# Fitting an antibody to the strands and loop of a DUF3000 protein

The antibody Fv studied here covers a run of beta strands, the side of a neighbouring helix and a glycine-containing loop on a DUF3000 domain-containing protein from Corynebacterium. This surface offers hydrophobic side chains, several glutamates and backbone groups available for hydrogen bonding.

Target sequence: MEVSADLSVLLVTQEWAKSLEALPEELRARGFEPLSIFTLQVAEETSESSPLAQEYRFKSGQWPQGIPVWRLIVNGETTQPLATVASSVADCLPPAASWVGSAEIGFTEMGLGAPAVWRADSGL

Starting heavy and light variable domains: VH: EVQLVQSGAEVKKPGESLKISCKGSGYTFTDYQIGWVRQMPGKGLEWMGLIDPGNSATEYSPSFQGQVTISADKSITTAYLQWSSLKASDTAMYYCARFKARSRDKTFSWGQGTLVTVSS VL: DIVMTQTPLSSPVTLGQPASISCRSSQSGPQVFYFKQVSWLQQRPGQPPRLLIYEASKRASGVPDRFSGSGAGTDFTLKISRVEAEDVGVYYCMQVVPLPYTFGGGTKVEIK

The predicted pose of the binder on its target:
């Protein structure tokens, strides 16, 4: 099954860089064959109203301060049920990471706009 | 057998309009995208953009946005590349290629090319 | 846009000897740090491009096994184990991950 996972992640830059290096092998270990991985720093930090900030606070007891928001898009093939793909990708991230996201059938191609099916999200 | 047959060579003057064609056969036309690629004389390949004939959606490379129009007529399984006002710098070979976007399968099938010469 | 940097620009080879062509990606937009969706194209003199390799290492139908591809991430290689006269032409790598798709600058393979 061809799928695209699209996650927003709150994680310090040093840990993000380490996570990205390990990500292809971590995905394969879970039965997910990665074909392409996109990442972008979306913000220097998140607002307290965001689900990411609230998840971070629930886990750590403190609001995140100066922790960047990253977008992660993983295109690949898996035999996992679609409903478990986003959480399975997130399981490759450190426990300290807070995340929200989803998965869809097919690949995300950055720069492919209309129609309403999907497009590159410039608000990453 | 998948085939992409392009229209014949064109000799034009600067400022003239032009529409070249790429007719697909041997597959379901609306299931695949058609891309256009430019090759200037003695130069490499450049991606111009694509069309999805199923919904008429187009995407253009930034350097070609506003410079050309990509379109298709699915009733005759044909894609088009069009200039409203040709420049001498449009002199090139133009290829169409069939592929499937948003998929693992990126096996491209290529047309034979259309040579466009723009000179005074 | 992803820039595909291809080396060498020209590869004169003695018949029957190997050739190796390198392609490296870099970027000026969203960071792409891992991909396998790189194709290799052959363009013989006076002909349209022909797909040789897709997904970094898979040979297209009808492509001889002397052609092989490898790589993932940012570094990709096309190898010809024994160059034949019919292999003369220009070879391009092509990334097919983010739009716009982009090509390497080409490598001319010729017999010396």
């Amino acid at each position: 099954m061809e799928v695209s996972a699209d996650l927003s992640v709150l994680l310090v830059t040093q840990e993000w860089a380490k996570s990205l290096e390990a990500l292809p092998e971590e995905l394969r270990a879970r039965g997910f064959e990665p074909l392409s991985i996109f990442t972008l720093q979306v913000a220097e930090e998140t607002s307290e109203s965001s689900p990411l900030a609230q998840e971070y606070r629930f886990k750590s007891g403190q609001w995140p301060q100066g922790i960047p928001v990253w977008r992660l898009i993983v295109n690949g093939e898996t035999t996992q049920p679609l409903a478990t793909v986003a959480s399975s990708v997130a399981d490759c991230l450190p426990p300290a990471a807070s995340w929200v996201g989803s998965a869809e059938i097919g690949f995300t191609e950055m720069g492919l706009g209309a129609p309403a099916v999907w497009r590159a999200d410039s608000g990453l | 057998e998948v085939q992409l047959v392009q229209s014949g060579a064109e000799v034009k003057k600067p400022g003239e309009s032009l529409k070249i064609s790429c007719k697909g056969s041997g597959y379901t036309f609306t299931d695949y995208q058609i891309g256009w690629v430019r090759q200037m004389p003695g130069k490499g390949l450049e991606w111009m953009g694509l069309i999805d004939p199923g919904n008429s959606a187009t995407e253009y490379s930034p350097s070609f946005q506003g410079q050309v129009t990509i379109s298709a007529d699915k009733s005759i399984t044909t894609a088009y590349l069009q200039w409203s006002s040709l420049k001498a710098s449009d002199t090139a070979m133009y290829y169409c290629a069939r592929f499937k976007a948003r998929s693992r399968d990126k096996t491209f099938s290529w047309g034979q090319g259309t040579l466009v010469t723009v000179s005074s | 846009d992803i820039v595909m940097t291809q080396t060498p620009l020209s590869s004169p080879v003695t018949l029957g000897q190997p050739a190796s062509i390198s392609c490296r990606s870099s970027q000026s937009g969203p960071q792409v740090f891992y991909f396998k969706q790189v194709s290799w194209l052959q363009q013989r003199p006076g002909q349209p491009p022909r797909l040789l390799i897709y997904e970094a290492s898979k040979r297209a139908s009808g492509v001889p096994d002397r052609f092989s591809g490898s790589g993932a991430g940012t570094d990709f290689t096309l190898k010809i184990s024994r160059v034949e006269a019919e292999d003369v032409g220009v070879y391009y790598c092509m990334q097919v991950v983010p739009l716009p798709y982009t090509f390497g600058g080409g490598t001319k393979v010729e017999i010396k």

Nothing here was measured in a laboratory: every structure is predicted, and every effect is judged by computation. Antibody residues are marked heavy or light and numbered sequentially along each chain. Each mutant is built from and compared with the baseline, the best design up to that point.

## Light CDR1 along the target strand

Replacing light Phe33 with Val is expected to give a stronger binder. Both residues lie against target Leu20 and Ile37 and pair with the Ile37 backbone, but valine also meets target Thr39. Elsewhere, heavy Ala101 gains contact with target Glu109. A compact, beta-branched side chain may suit this strand-like pairing. The mutant becomes the baseline.

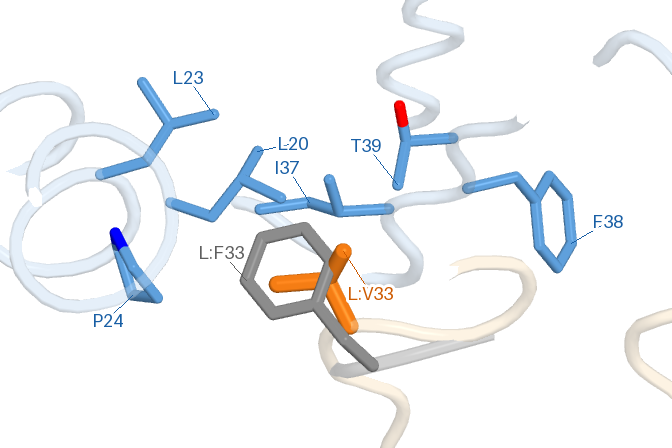
Light Phe33 to Val, with the old side chain gray, the new one orange and target residues, including Leu20, Ile37 and Thr39, blue. Dashes in these pictures mark polar contacts in a single prediction; a bond that most other predictions lack is treated as absent in the text.

For light Gln37 to Lys, the predicted effect is strongly negative. Glutamine only grazes target Leu35, Ser36 and Phe107, and with lysine the complex cannot be modelled reliably. A charge may be hard to accommodate beside these hydrophobic groups, though there are no dependable new contacts to confirm it. Glutamine stays.

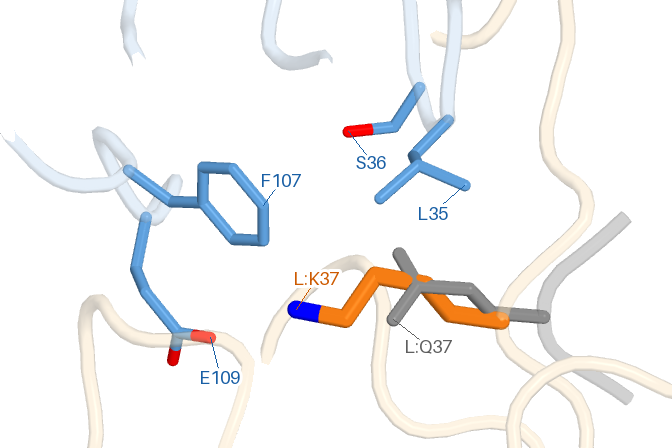
Light Gln37 to Lys near target Leu35, Ser36, Phe107 and Glu109.

Light Phe35 to Ile has a positive predicted effect. Phenylalanine rests on target Ser36, whereas isoleucine merely brushes target Leu35. Heavy Arg104 gains a salt bridge to target Glu33, and heavy Ala101 loses its contact. Local packing does not explain the gain, which may come from how the loop settles. Isoleucine is carried forward.

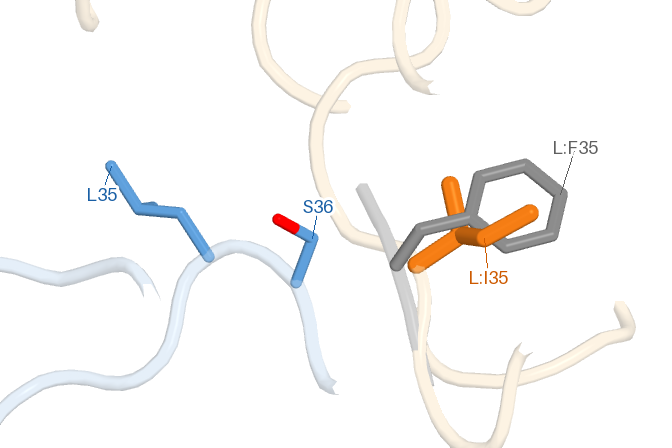
Light Phe35 to Ile beside target Leu35 and Ser36.

With light Val33 changed to Ile, the antibody is expected to be a weaker binder. Isoleucine keeps the backbone pairing and the contacts with target Leu20 and Ile37 but, like phenylalanine, misses target Thr39. Even one extra carbon seems to spoil the fit, and valine is retained.

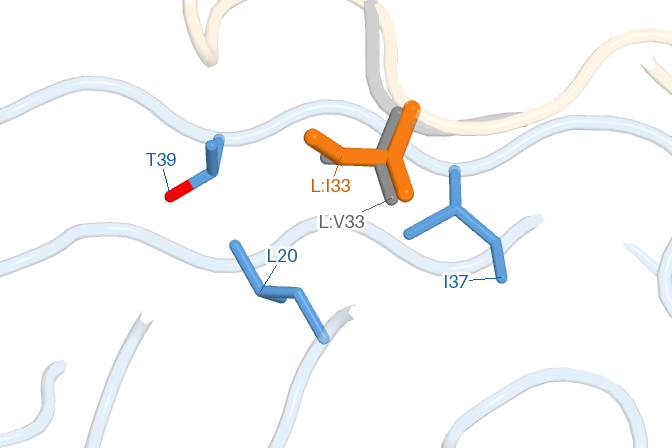
Light Val33 to Ile among target Leu20, Ile37 and Thr39.

The light Tyr34 to Asn mutant is expected to be a much weaker binder. Tyrosine nestles among target Pro24, Pro34, Leu35 and Ile37, hydrogen bonding to target Arg28 and the Ile37 backbone. Asparagine keeps only a faint contact with target Leu35, and heavy Arg102 and Arg104 lose polar interactions too. A small polar group probably cannot span helix and strand as the ring does. The baseline stands.

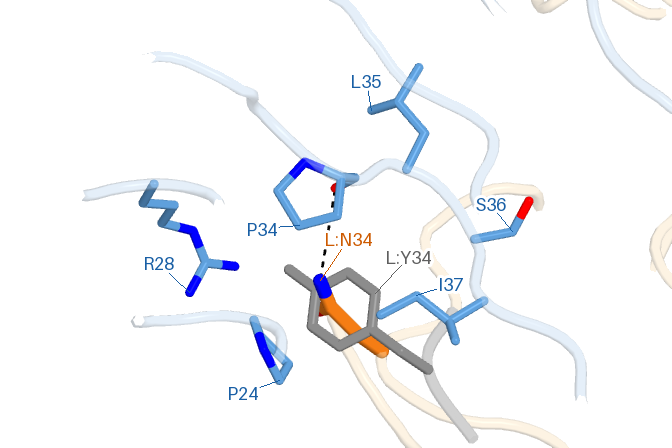
Light Tyr34 to Asn with target Pro24, Arg28, Pro34, Leu35 and Ile37.

## The CDR3 loops and their light CDR1 flank

Changing heavy Arg102 to Tyr has a negative predicted effect. Arginine forms a salt bridge with target Glu104 and hydrogen bonds with target Phe107 and Glu109. Tyrosine instead lies against target Trp118, Arg119 and Ala120, bonding to the Arg119 backbone, while heavy Arg104 loses bonds to target Glu2 and Glu33. The new contacts apparently fail to replace the polar network, so arginine remains.

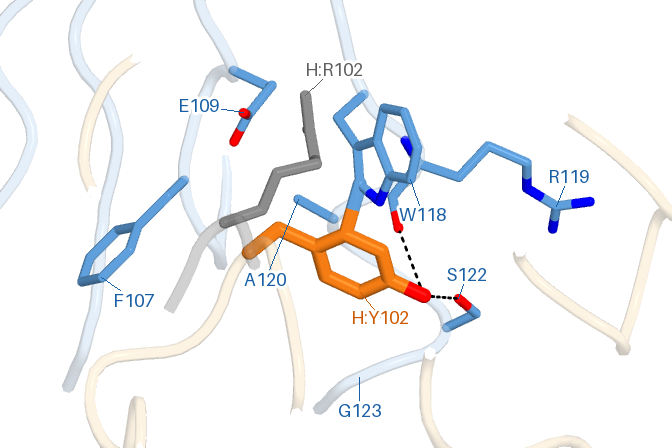
Heavy Arg102 to Tyr with target Phe107, Glu109, Trp118, Arg119 and Ala120.

A weaker binder is expected from light Val97 to Arg. Valine sits against target Ser36 and Phe38, and arginine keeps only the latter. The antibody shifts on the target, and heavy Arg102 loses its hydrogen bonds to target Phe107 and Glu109. The long, charged side chain probably lacks room here, and it is not kept.

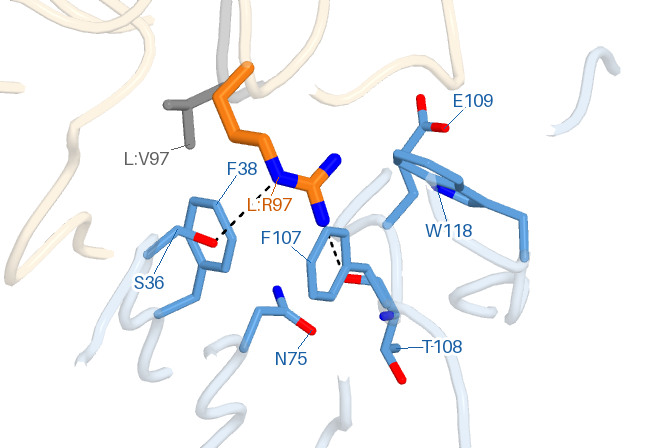
Light Val97 to Arg near target Ser36, Phe38, Phe107 and Glu109.

The predicted effect of light Tyr34 to Ile is negative. The ring's contacts with helix and strand vanish, isoleucine finds no lasting partner, and light Val33 parts from target Leu20 and Thr39. Hydrophobicity alone appears insufficient at this position. Tyrosine stays.

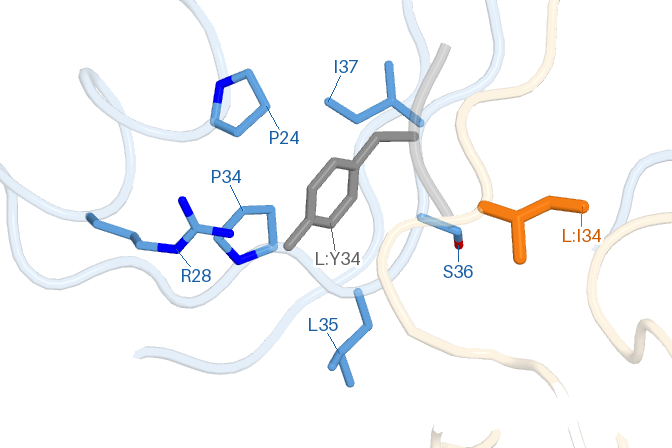
Light Tyr34 to Ile with target Pro24, Arg28, Pro34 and Ile37.

Light Tyr101 to Asp is expected to make a weaker binder. Tyrosine leans on target Glu109 and hydrogen bonds to it, while aspartate makes no consistent contact. The shorter side chain probably cannot reach, and its charge would be unwelcome near a glutamate. The baseline is unchanged.

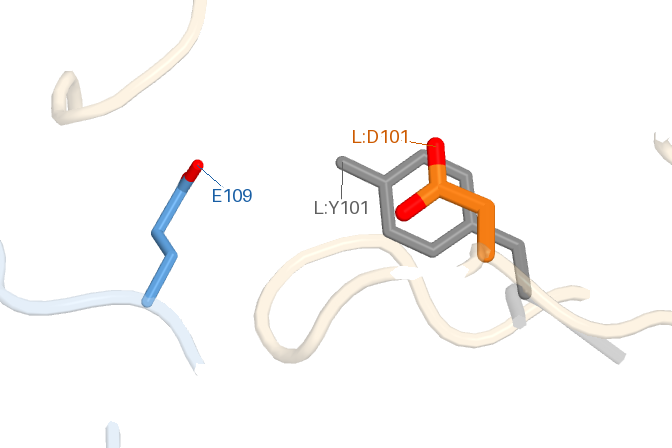
Light Tyr101 to Asp beside target Glu109.

When light Gln31 is changed to Leu, the predicted effect is negative. The backbone hydrogen bond with target Thr39 survives, but packing moves from that residue to target Met110. Heavy Arg102 trades a hydrogen bond to the target Phe107 backbone for one to target Leu112, and heavy Arg104 loses its bridge to target Glu33. These indirect changes may account for the cost. Glutamine is retained.

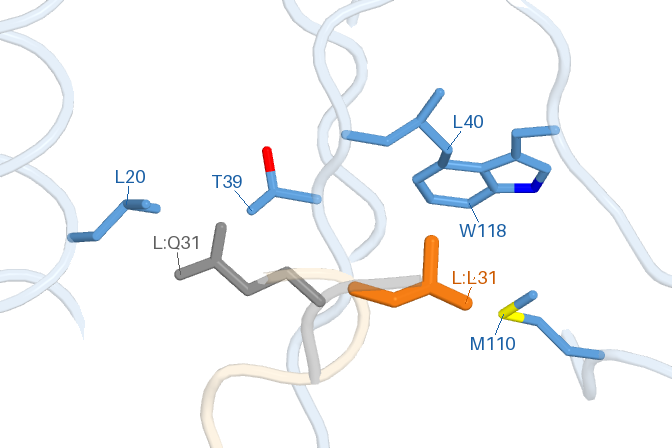
Light Gln31 to Leu with target Thr39, Leu40 and Met110.

## Around target Phe38 and Glu109

The light Val97 to Ala mutant is expected to be a stronger binder. Alanine only skims target Ser36 and Phe38, where valine made firm contact, but light Gln37 now rests against target Leu35 and hydrogen bonds to Ser36. Together with the arginine result, this suggests that a small residue lets its neighbours approach the strand. Heavy Arg102 loses its bond to target Glu109 and heavy Arg104 its bridge to target Glu33, so neither appears essential. Alanine joins the baseline.

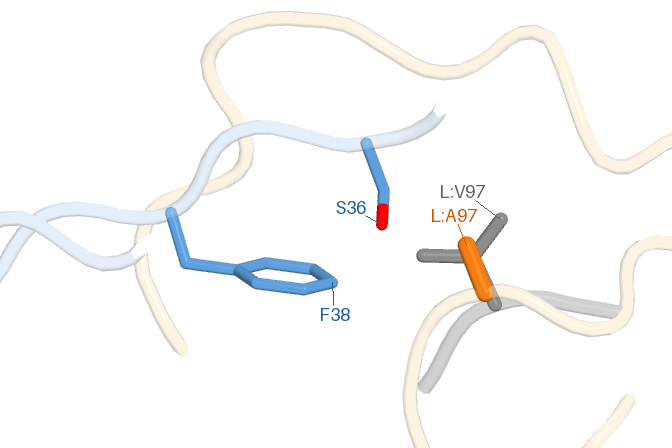
Light Val97 to Ala beside target Ser36 and Phe38.

For heavy Gln33 to Tyr, the predicted effect is roughly neutral. Glutamine has no stable partner on the target, whereas tyrosine reaches target Glu109 and Leu112. Heavy Ser103 gains a hydrogen bond to target Glu2, but light Tyr101 loses its bond to target Glu109. Gains and losses may cancel, and the replacement is not adopted.

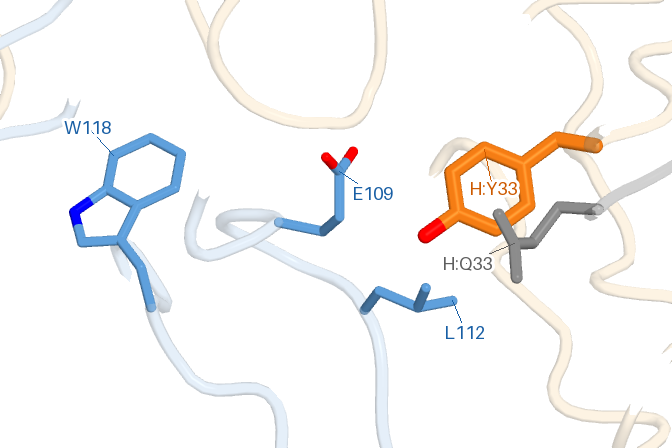
Heavy Gln33 to Tyr near target Glu109, Leu112 and Trp118.

Light Gln31 to Leu, now alongside light Ala97, leaves predicted binding about the same. Leucine preserves the backbone bond to target Thr39 and adds contact with target Leu40. Heavy Arg102 regains its bond to target Glu109, while light Gln37 loses its bond to target Ser36. A replacement's effect can evidently depend on the surrounding sequence. The baseline keeps glutamine.

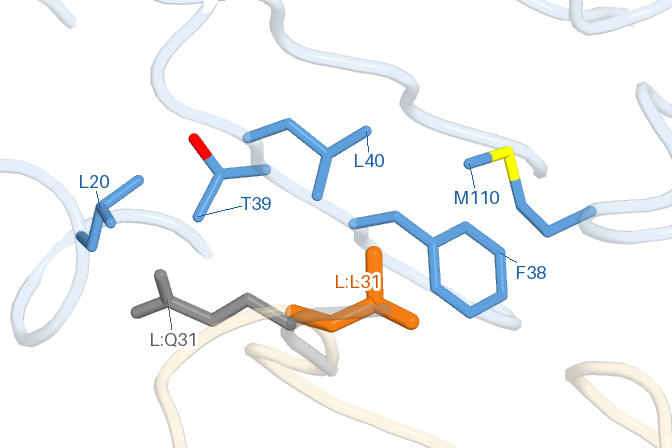
Light Gln31 to Leu with target Phe38, Thr39 and Leu40.

## The target's loop and helix

Replacing heavy Arg102 with Leu is expected to yield a weaker binder. In this baseline, arginine bridges to target Glu104 and bonds to the backbone of target Ile105 and Phe107. Leucine offers only packing against target Glu109 and Leu112. As with tyrosine, new surface contact seems a poor exchange for arginine's charge and hydrogen bonds, and the replacement is dropped.

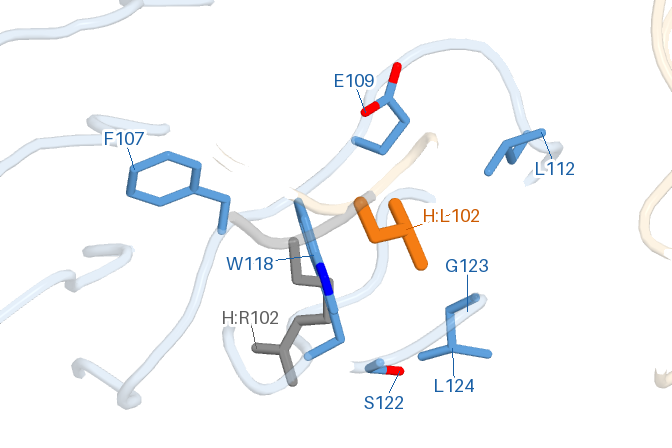
Heavy Arg102 to Leu near target Phe107, Glu109 and Leu112.

Light Tyr34 to Ile, on the baseline containing light Ala97, has a strongly negative predicted effect. Tyrosine's packing and backbone pairing dwindle to a glancing contact with target Leu35. Light Val33 and Lys36 also lose packing, suggesting that the ring holds the surrounding loop in place. Tyrosine is kept.

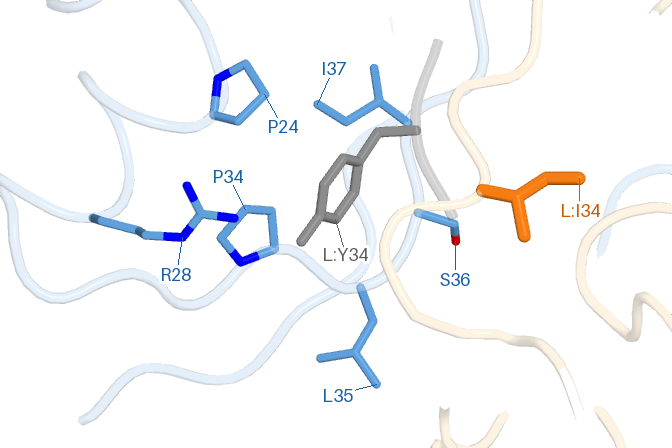
Light Tyr34 to Ile among target Pro24, Pro34, Leu35 and Ile37.

## The whole interface

The best design combines light Phe33 to Val, light Phe35 to Ile and light Val97 to Ala. It is expected to be a much stronger binder than the start, and its interface is modelled with confidence.

Final sequences: VH: EVQLVQSGAEVKKPGESLKISCKGSGYTFTDYQIGWVRQMPGKGLEWMGLIDPGNSATEYSPSFQGQVTISADKSITTAYLQWSSLKASDTAMYYCARFKARSRDKTFSWGQGTLVTVSS VL: DIVMTQTPLSSPVTLGQPASISCRSSQSGPQVVYIKQVSWLQQRPGQPPRLLIYEASKRASGVPDRFSGSGAGTDFTLKISRVEAEDVGVYYCMQVAPLPYTFGGGTKVEIK

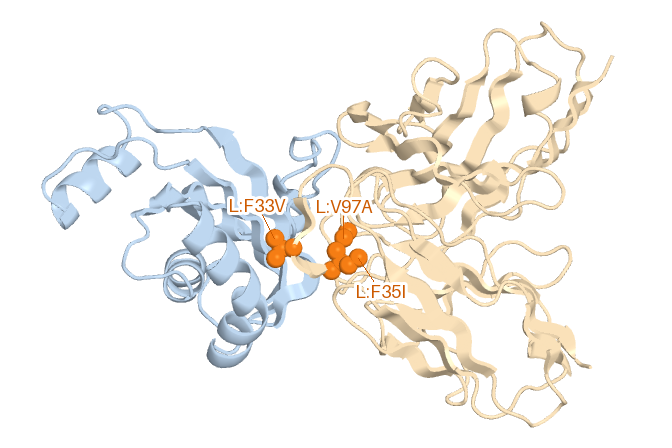
The final complex, with the target pale blue, the antibody pale orange and side chains that differ from the start as orange spheres.

The predictions favor a light CDR1 whose backbone pairs with target Leu35, Ile37 and Thr39, with light Tyr34 laying its ring between strand and helix. They also favor basic side chains facing the target's glutamates: heavy Arg102 at Glu104, heavy Arg104 at Glu77, heavy Lys106 at Glu109 and light Lys36 at Glu33, although only the first of these was varied. Light Tyr101 adds a hydrogen bond donor for target Glu109.

Around these anchors, modest size is preferred: valine at light 33, isoleucine at light 35 and alanine at light 97, with neutral glutamine at light 37. The predictions argue against removing either of those tyrosines, exchanging heavy Arg102 for a hydrophobic residue, or placing a long, positively charged side chain at light 37 or 97, despite the acidic groups elsewhere on this surface.